# Mutations in a minibinder against a Kroppenstedtia KTSC domain protein

The binder covers a β-sheet face and the adjoining loops of a KTSC domain-containing protein from Kroppenstedtia. This surface mixes small serine, threonine and cysteine side chains with aromatic rings and several glutamates. The binder, a 74-residue helical minibinder, meets it mainly through helices 1 and 3.

Target sequence: MEDSRYDYDLEKVSYDDLKEILACGREIEFYYKGVRYSITHVASGFSLCRYHSPDPWNFPDDQELLKKARIDGKSLKKIWGEVTVEEIF

Starting binder sequence: SATERLVQRAIDDAQAVKRIIRAGGRSAVSREKLEALLALLKRAAEALRREGKDGSSDFLILEMHVRYVERQLQ

In silico complex, binder last:
Amino acid sequence: MEDSRYDYDLEKVSYDDLKEILACGREIEFYYKGVRYSITHVASGFSLCRYHSPDPWNFPDDQELLKKARIDGKSLKKIWGEVTVEEIF
Amino acid sequence: SATERLVQRAIDDAQAVKRIIRAGGRSAVSREKLEALLALLKRAAEALRREGKDGSSDFLILEMHVRYVERQLQ
């Protein structure tokens, strides 16, 4: 049984959609300026992961991640218009 | 390194399989293919764990793909 029945159009994932994806506990891969990132989710919380980086940025929940995560010193909200979504899990 | 190549191969294969499922649904990929992919992902994750990298970005990404493939196999 697929519990992630909502299938997003990957070309039209807004920042509001990102908020809903993470609120549902789902995970996402995206590119920003040619660099691949994932937001992963486990029992201890959410993590912003840059491919091949030794150090993910861990947060206790989705709201803290959205508030505090930075890529190039900018929030996810600020950069989201320049992101290409690769996959939603 | 051999571990880095294994991780890259596992993630590349996982992304390719997910793209196939997105385009054609779960039935576009055999159970046998998904089982082989799951084994590859777990082998890559275990290689990172053996190197003490089970807190790294690549490890978390591999575990995300493992969970996805496990859901497809339920």

All structures and binding effects here are model predictions, and experiments might show something different. Each step makes one mutation in the current lead, the best design so far, beginning with the starting binder.

## Step 1: Ser57→Gln

Ser57→Gln is predicted to weaken affinity greatly and is not kept. In helix 3, Ser57 rests against target Cys49 and Ser53 and hydrogen-bonds to the target backbone at Arg50 and Ser53. The glutamine variant cannot be placed reliably on the target, so its contacts are unknown. A longer side chain may not fit where the two backbones come so close.

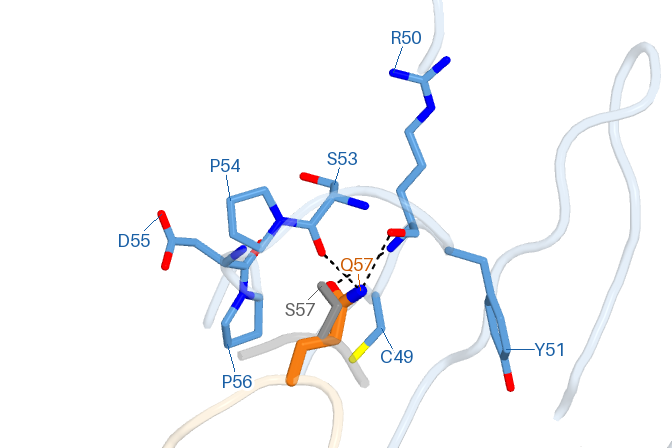
Ser57→Gln, with the old side chain in gray, the new one in orange and target residues, including Cys49, Arg50 and Ser53, in blue. Throughout, dashed lines are the polar contacts of just the one model drawn; the text counts only contacts that most of the models share.

## Step 2: Ile61→Leu

Ile61→Leu gives a much worse predicted binder, so isoleucine stays. This helix 3 residue lies against target Cys49 and Tyr51. Leucine retains Tyr51 but trades Cys49 for target Ser38. Binder Ser57 and Asp58 also lose contacts with the target, although binder Lys18 gains a salt bridge to target Glu29. Because the two side chains are isomers, shape probably matters here beyond hydrophobicity.

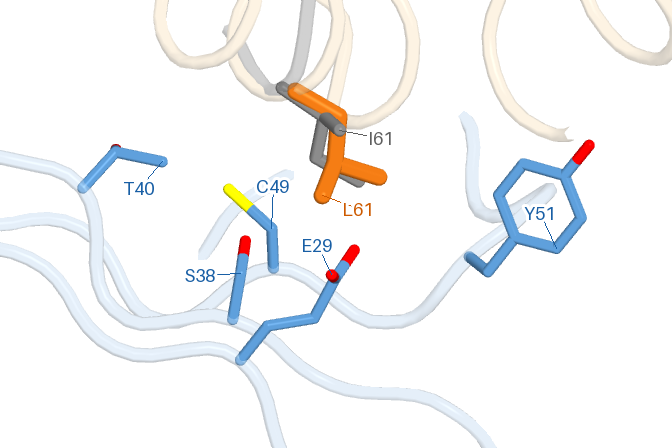
Ile61→Leu beside target Ser38, Cys49 and Tyr51.

## Step 3: Met64→Ile

The binder with Met64→Ile is predicted to fall far short of the current lead and is dropped. From helix 3, methionine spreads across target Glu27, Ser38, Thr40 and Phe89. Isoleucine no longer reaches Ser38, and binder Ser57 and Asp58 again lose contacts, while a salt bridge forms between binder Asp12 and target Arg36. A long, flexible chain appears to follow this sheet better than a short, branched one.

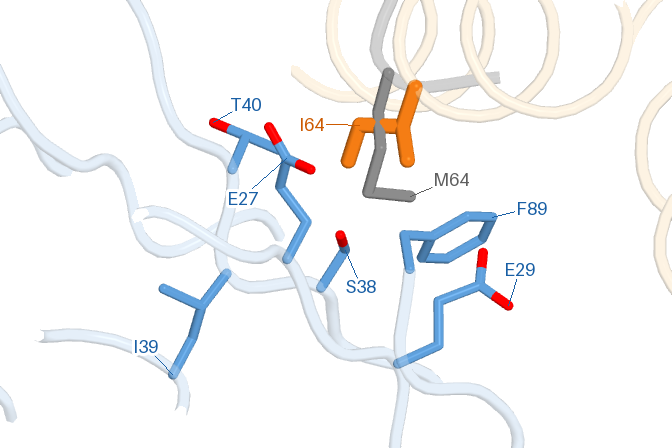
Met64→Ile with target Glu27, Ser38, Thr40 and Phe89.

## Step 4: Arg71→Asp

Arg71→Asp leaves predicted affinity about as it is, and the lead is unchanged. Near the end of helix 3, arginine only grazes target Phe89. Aspartate sits close to the like-charged target Asp3, but solvent may screen that repulsion at the rim of the interface.

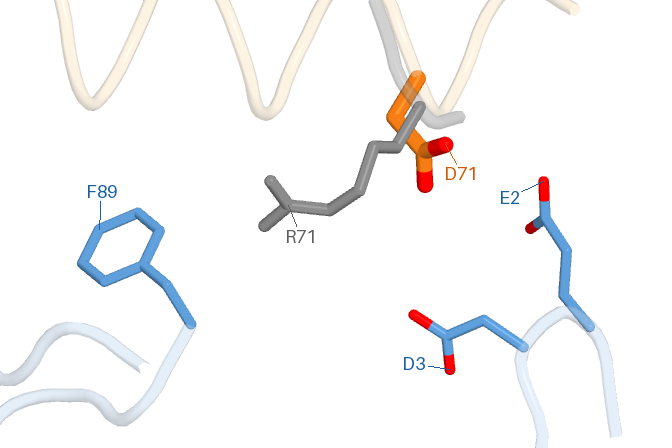
Arg71→Asp near target Glu2, Asp3 and Phe89.

## Step 5: Arg22→Leu

Arg22→Leu makes a worse binder in the model and is set aside. The helix 1 arginine leans on target Leu10, whereas leucine makes only a glancing contact with target Glu87. Arginine's reach, and perhaps its positive charge beside an acidic patch, seem better suited to this position.

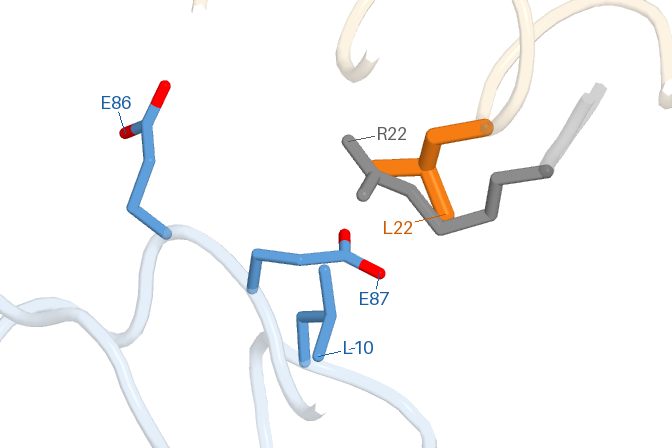
Arg22→Leu with target Leu10, Glu86 and Glu87.

## Step 6: Gln15→Glu

The binder with Gln15→Glu roughly matches the current lead in predicted binding and does not replace it. In helix 1, glutamine hydrogen-bonds to target Glu29 and Arg36. Glutamate forms a salt bridge with Arg36 but brings a negative charge close to Glu29, so attraction and repulsion plausibly cancel.

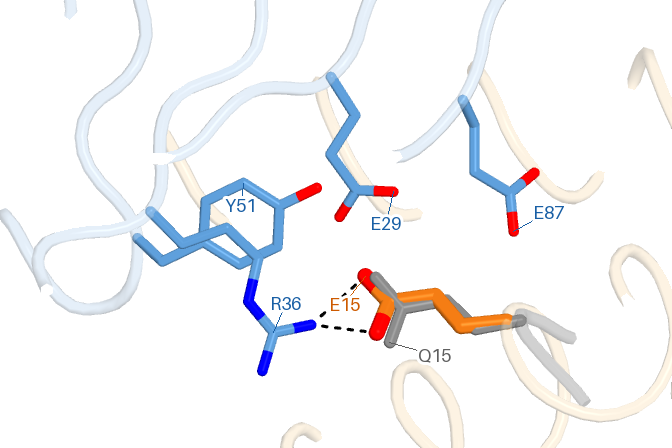
Gln15→Glu beside target Glu29 and Arg36.

## Step 7: Lys33→Glu

Lys33→Glu improves predicted affinity and becomes part of the current lead. The position is on helix 2, and neither side chain makes lasting contact with the target. A salt bridge appears between binder Asp12 and target Arg36, but it also appears in steps 3 and 4 without an improvement. The contacts therefore do not explain this gain.

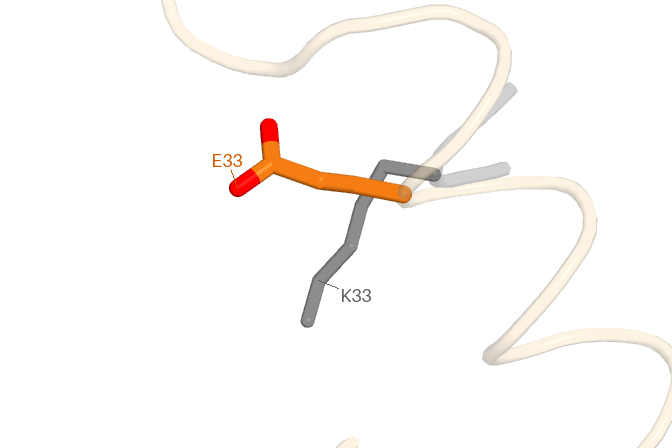
Lys33→Glu, with no target residue close enough to be drawn.

## Step 8: Lys18→Ala

Lys18→Ala yields a better predicted binder and is carried forward with Glu33. The helix 1 lysine lies against target Glu87 and Phe89, forms a salt bridge with Glu87 and hydrogen-bonds to the backbone of target Ile88. Alanine merely brushes Glu87, so contacts alone do not account for the result. One possibility is that immobilizing and partly desolvating the lysine costs more than its interactions return.

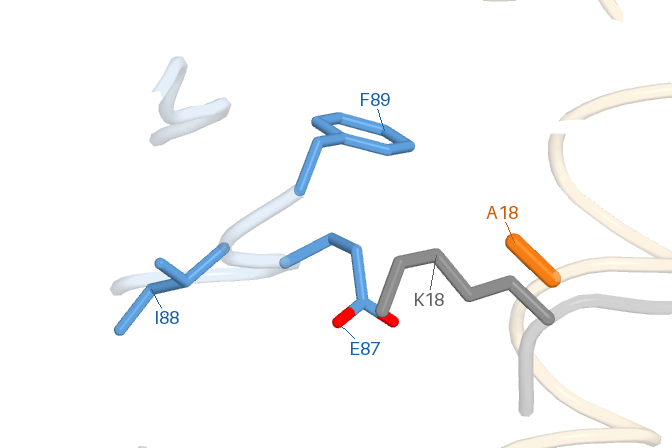
Lys18→Ala with target Glu87, Ile88 and Phe89.

## Step 9: Arg67→Met

The binder with Arg67→Met is predicted to underperform the current lead by a wide margin and is dropped. From helix 3, Arg67 forms a salt bridge with target Glu27 and a hydrogen bond to the backbone of target His41. Methionine can replace neither and holds no stable contact. The binder shifts on the target, and its Met64 comes away from target Ser38, suggesting that the arginine helps position the helix.

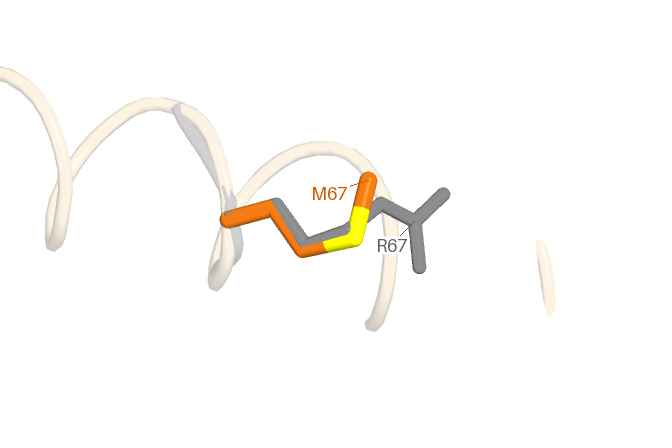
Arg67→Met, with the old binder laid onto the new pose and no target residue near enough to be drawn.

## Step 10: Arg67→Trp

Arg67→Trp sharply weakens computed affinity, and arginine stays. Tryptophan settles against target Phe89, but the links to target Glu27 and His41 are gone and the binder again moves. Together with the methionine result, this suggests that hydrophobic bulk cannot substitute for arginine's charge and hydrogen bonding.

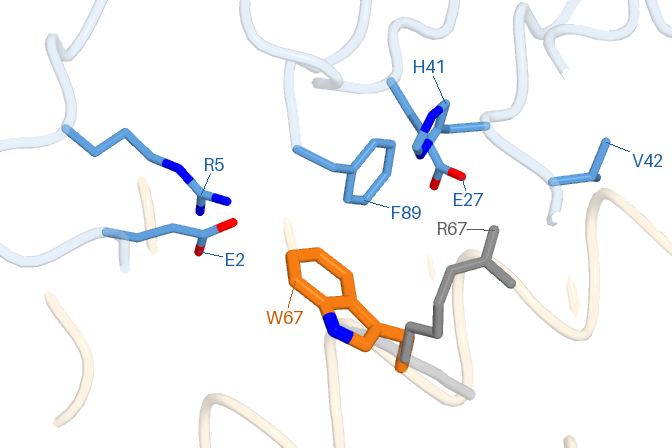
Arg67→Trp among target Glu27, His41 and Phe89.

## Step 11: Asp58→Ser

Asp58→Ser produces a far worse binder in the prediction and is not kept. The helix 3 aspartate hydrogen-bonds to both the backbone and the side chain of target His52, while the shorter, neutral serine makes no persistent contact. Binder Ser56 also loses its contact with target Pro54, and binder Ser57 loosens from target Ser53. Despite new contacts from binder Gln15 and Met64, the carboxylate seems necessary to hold this target loop.

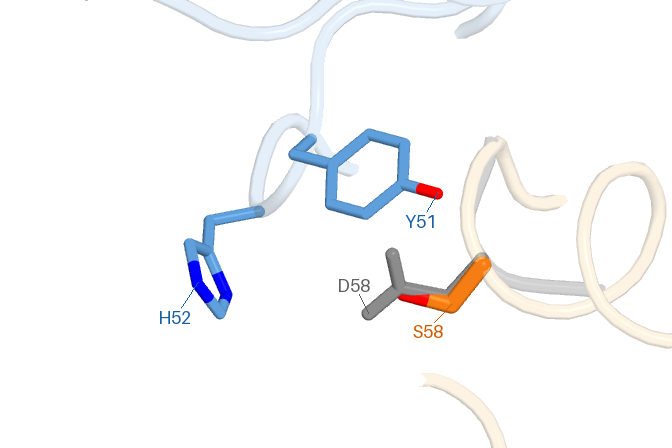
Asp58→Ser beside target Tyr51 and His52.

## Step 12: Ser57→Asn

The binder with Ser57→Asn trails the current lead in predicted binding, so serine remains. Like serine, asparagine touches target Cys49 and Ser53, and it extends to target Pro54, Asp55 and Pro56. However, its backbone-to-backbone hydrogen bond moves from Ser53 to Pro54, and binder Gln8, Ile11 and Ser56 lose contacts with target His52, Tyr51 and Pro54, respectively. As with glutamine, a larger residue here probably disturbs the surrounding fit.

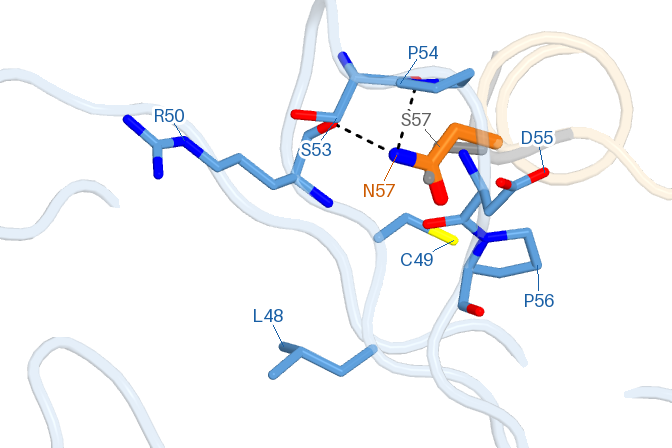
Ser57→Asn with target Cys49, Arg50, Ser53, Pro54, Asp55 and Pro56.

## Step 13: Ile11→Phe

Ile11→Phe is predicted to improve affinity and joins Glu33 and Ala18 in the current lead. From helix 1, isoleucine touches target Tyr51, whereas phenylalanine lies against both Tyr51 and His52. Binder Gln15 also changes hydrogen-bond partners, from target Glu29 and Arg36 to target Tyr31 and Glu86. The broad ring likely covers the aromatic loop residues more fully, though the Gln15 rearrangement may contribute.

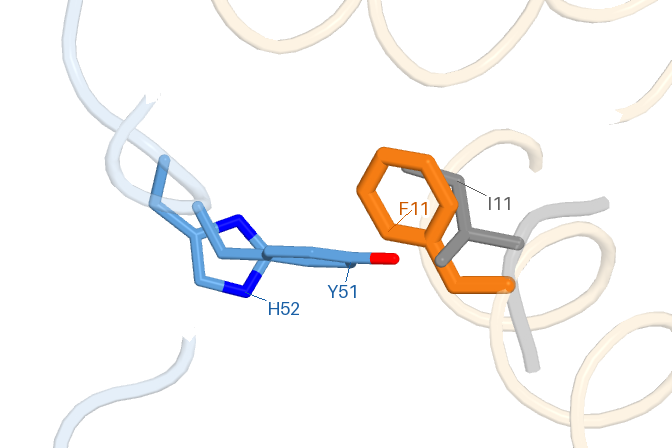
Ile11→Phe beside target Tyr51 and His52.

## Step 14: Gly55→Val

Gly55→Val brings no real change in modelled binding and is not adopted. In the binder loop before helix 3, both residues only skim target Pro54 and Pro56. The added hydrophobic group apparently finds little to bury itself against.

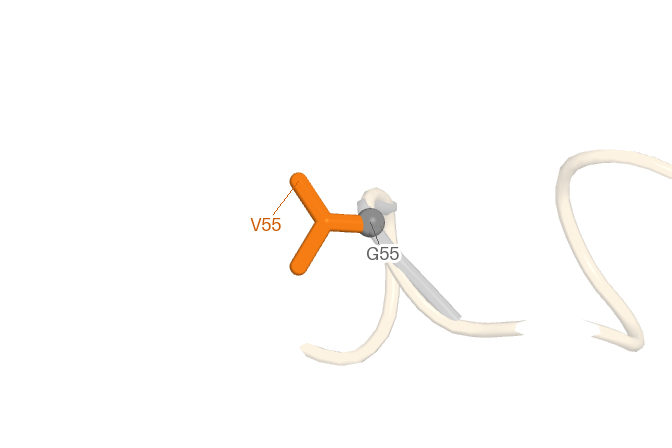
Gly55→Val, with no target residue within drawing distance.

## Step 15: Leu60→Asn

The binder with Leu60→Asn is predicted to be about level with the current lead, which keeps leucine. In helix 3, leucine contacts target Cys49 and Pro56. Asparagine contacts target Val42 and Cys49 and hydrogen-bonds to target Ser47. Elsewhere, binder Ser57 gains a hydrogen bond to the backbone of target Arg50, while binder His65 loses one to target Tyr51. The new polar contacts may offset what is lost.

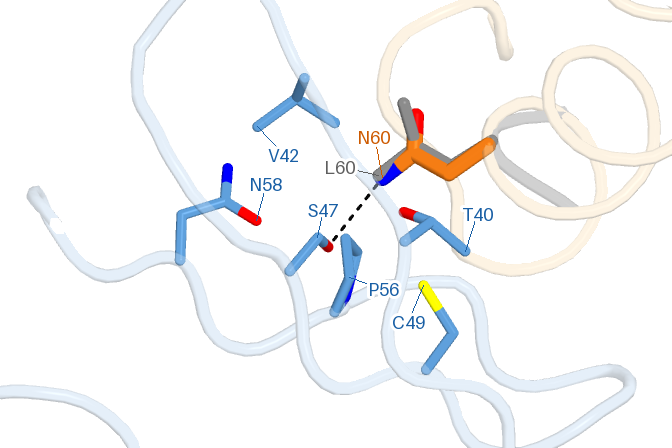
Leu60→Asn among target Val42, Ser47, Cys49 and Pro56.

## Step 16: Gln8→Asn

Gln8→Asn leaves computed affinity essentially unchanged and is not carried forward. The helix 1 glutamine hydrogen-bonds to target His52, which the shorter asparagine scarcely reaches. That bond evidently adds little in this design, perhaps because water can take its place.

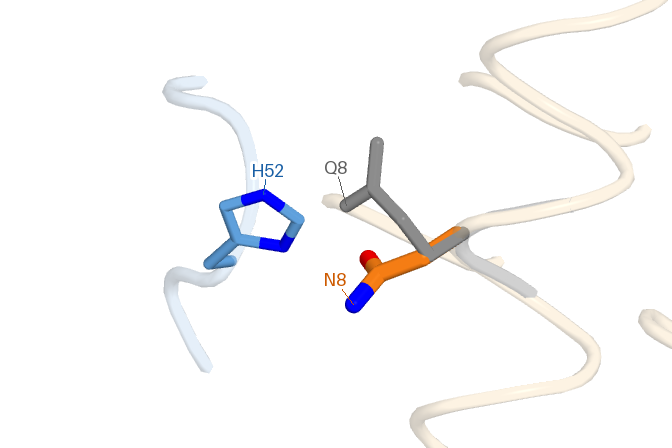
Gln8→Asn near target His52.

## Step 17: Ser56→Trp

Ser56→Trp makes little difference to predicted binding, and serine stays. Both versions of this binder loop residue rest on target Pro54, so much of the large ring probably remains exposed. Binder Gln15 switches partners again, and binder Arg22 gains contacts with target Glu87 and Ile88, without a net benefit.

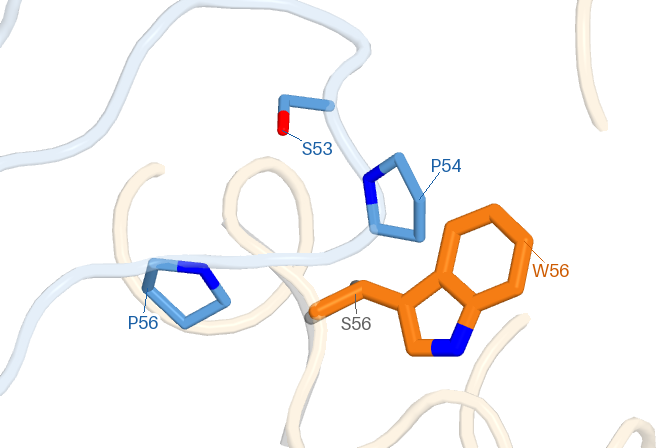
Ser56→Trp with target Ser53, Pro54 and Pro56.

## Step 18: Arg71→Asp

The binder with Arg71→Asp, now made in the updated background, is expected to bind about as well as the current lead and does not replace it. Here arginine lies near the like-charged target Arg5, while aspartate has no lasting target contact. Removing that possible repulsion brings no clear gain, which agrees with step 4 in suggesting that charge matters little at this position.

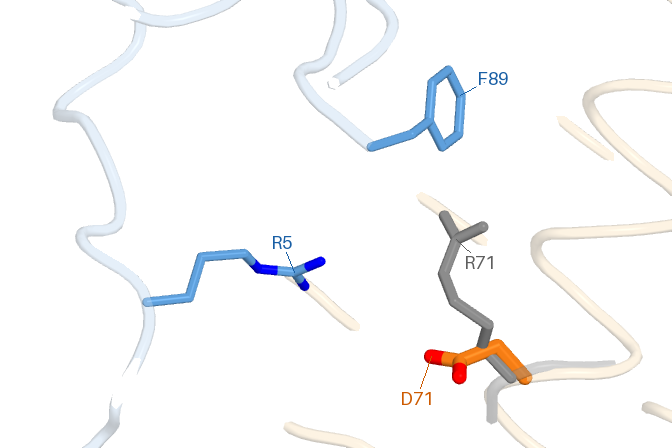
Arg71→Asp near target Arg5 and Phe89.

## Ile11→Phe + Lys18→Ala + Lys33→Glu

The best design overall carries Ile11→Phe + Lys18→Ala + Lys33→Glu. It is predicted to bind far better than the starting binder, and its interface is modelled with confidence.

Final binder sequence: SATERLVQRAFDDAQAVARIIRAGGRSAVSREELEALLALLKRAAEALRREGKDGSSDFLILEMHVRYVERQLQ

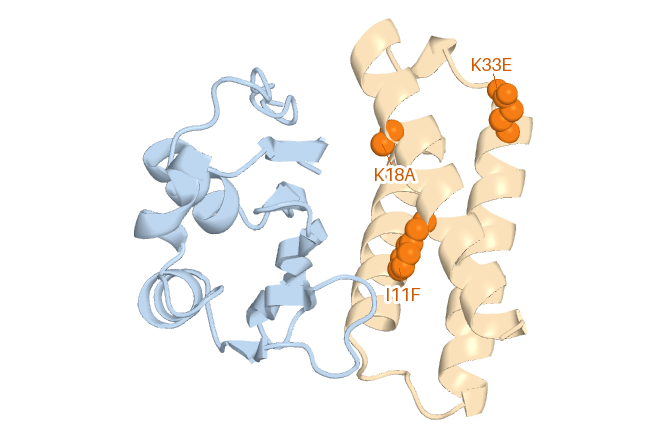
The whole final complex, with the target in pale blue, the binder in pale orange and the side chains that differ from the start as orange spheres.

## What the target wants from a binder

The predictions favor a helix 3 with closely fitted hydrophobic residues between polar anchors. At one end, a small Ser57 and the carboxylate of Asp58 hold the target loop around His52 and Ser53. At the other, binder Arg67 pairs with target Glu27. Between them, the binder's β-branched Ile61 fits target Cys49 and Tyr51, and its long Met64 spans the sheet around target Ser38 and Thr40.

On helix 1, the predictions favor an aromatic ring at position 11 against target Tyr51 and His52, alanine over lysine at 18, and arginine at 22, which in the final design forms salt bridges with target Asp7 and Glu87. Glutamate is preferred to lysine at binder position 33 for reasons that remain unclear. Binder positions 8, 15, 55, 56, 60 and 71 tolerate the substitutions tried.

The binder changes that the predictions disfavor are enlarging Ser57, removing the charged groups of Asp58 or Arg67, altering the branching at positions 61 or 64, and replacing Arg22 with a shorter hydrophobic side chain.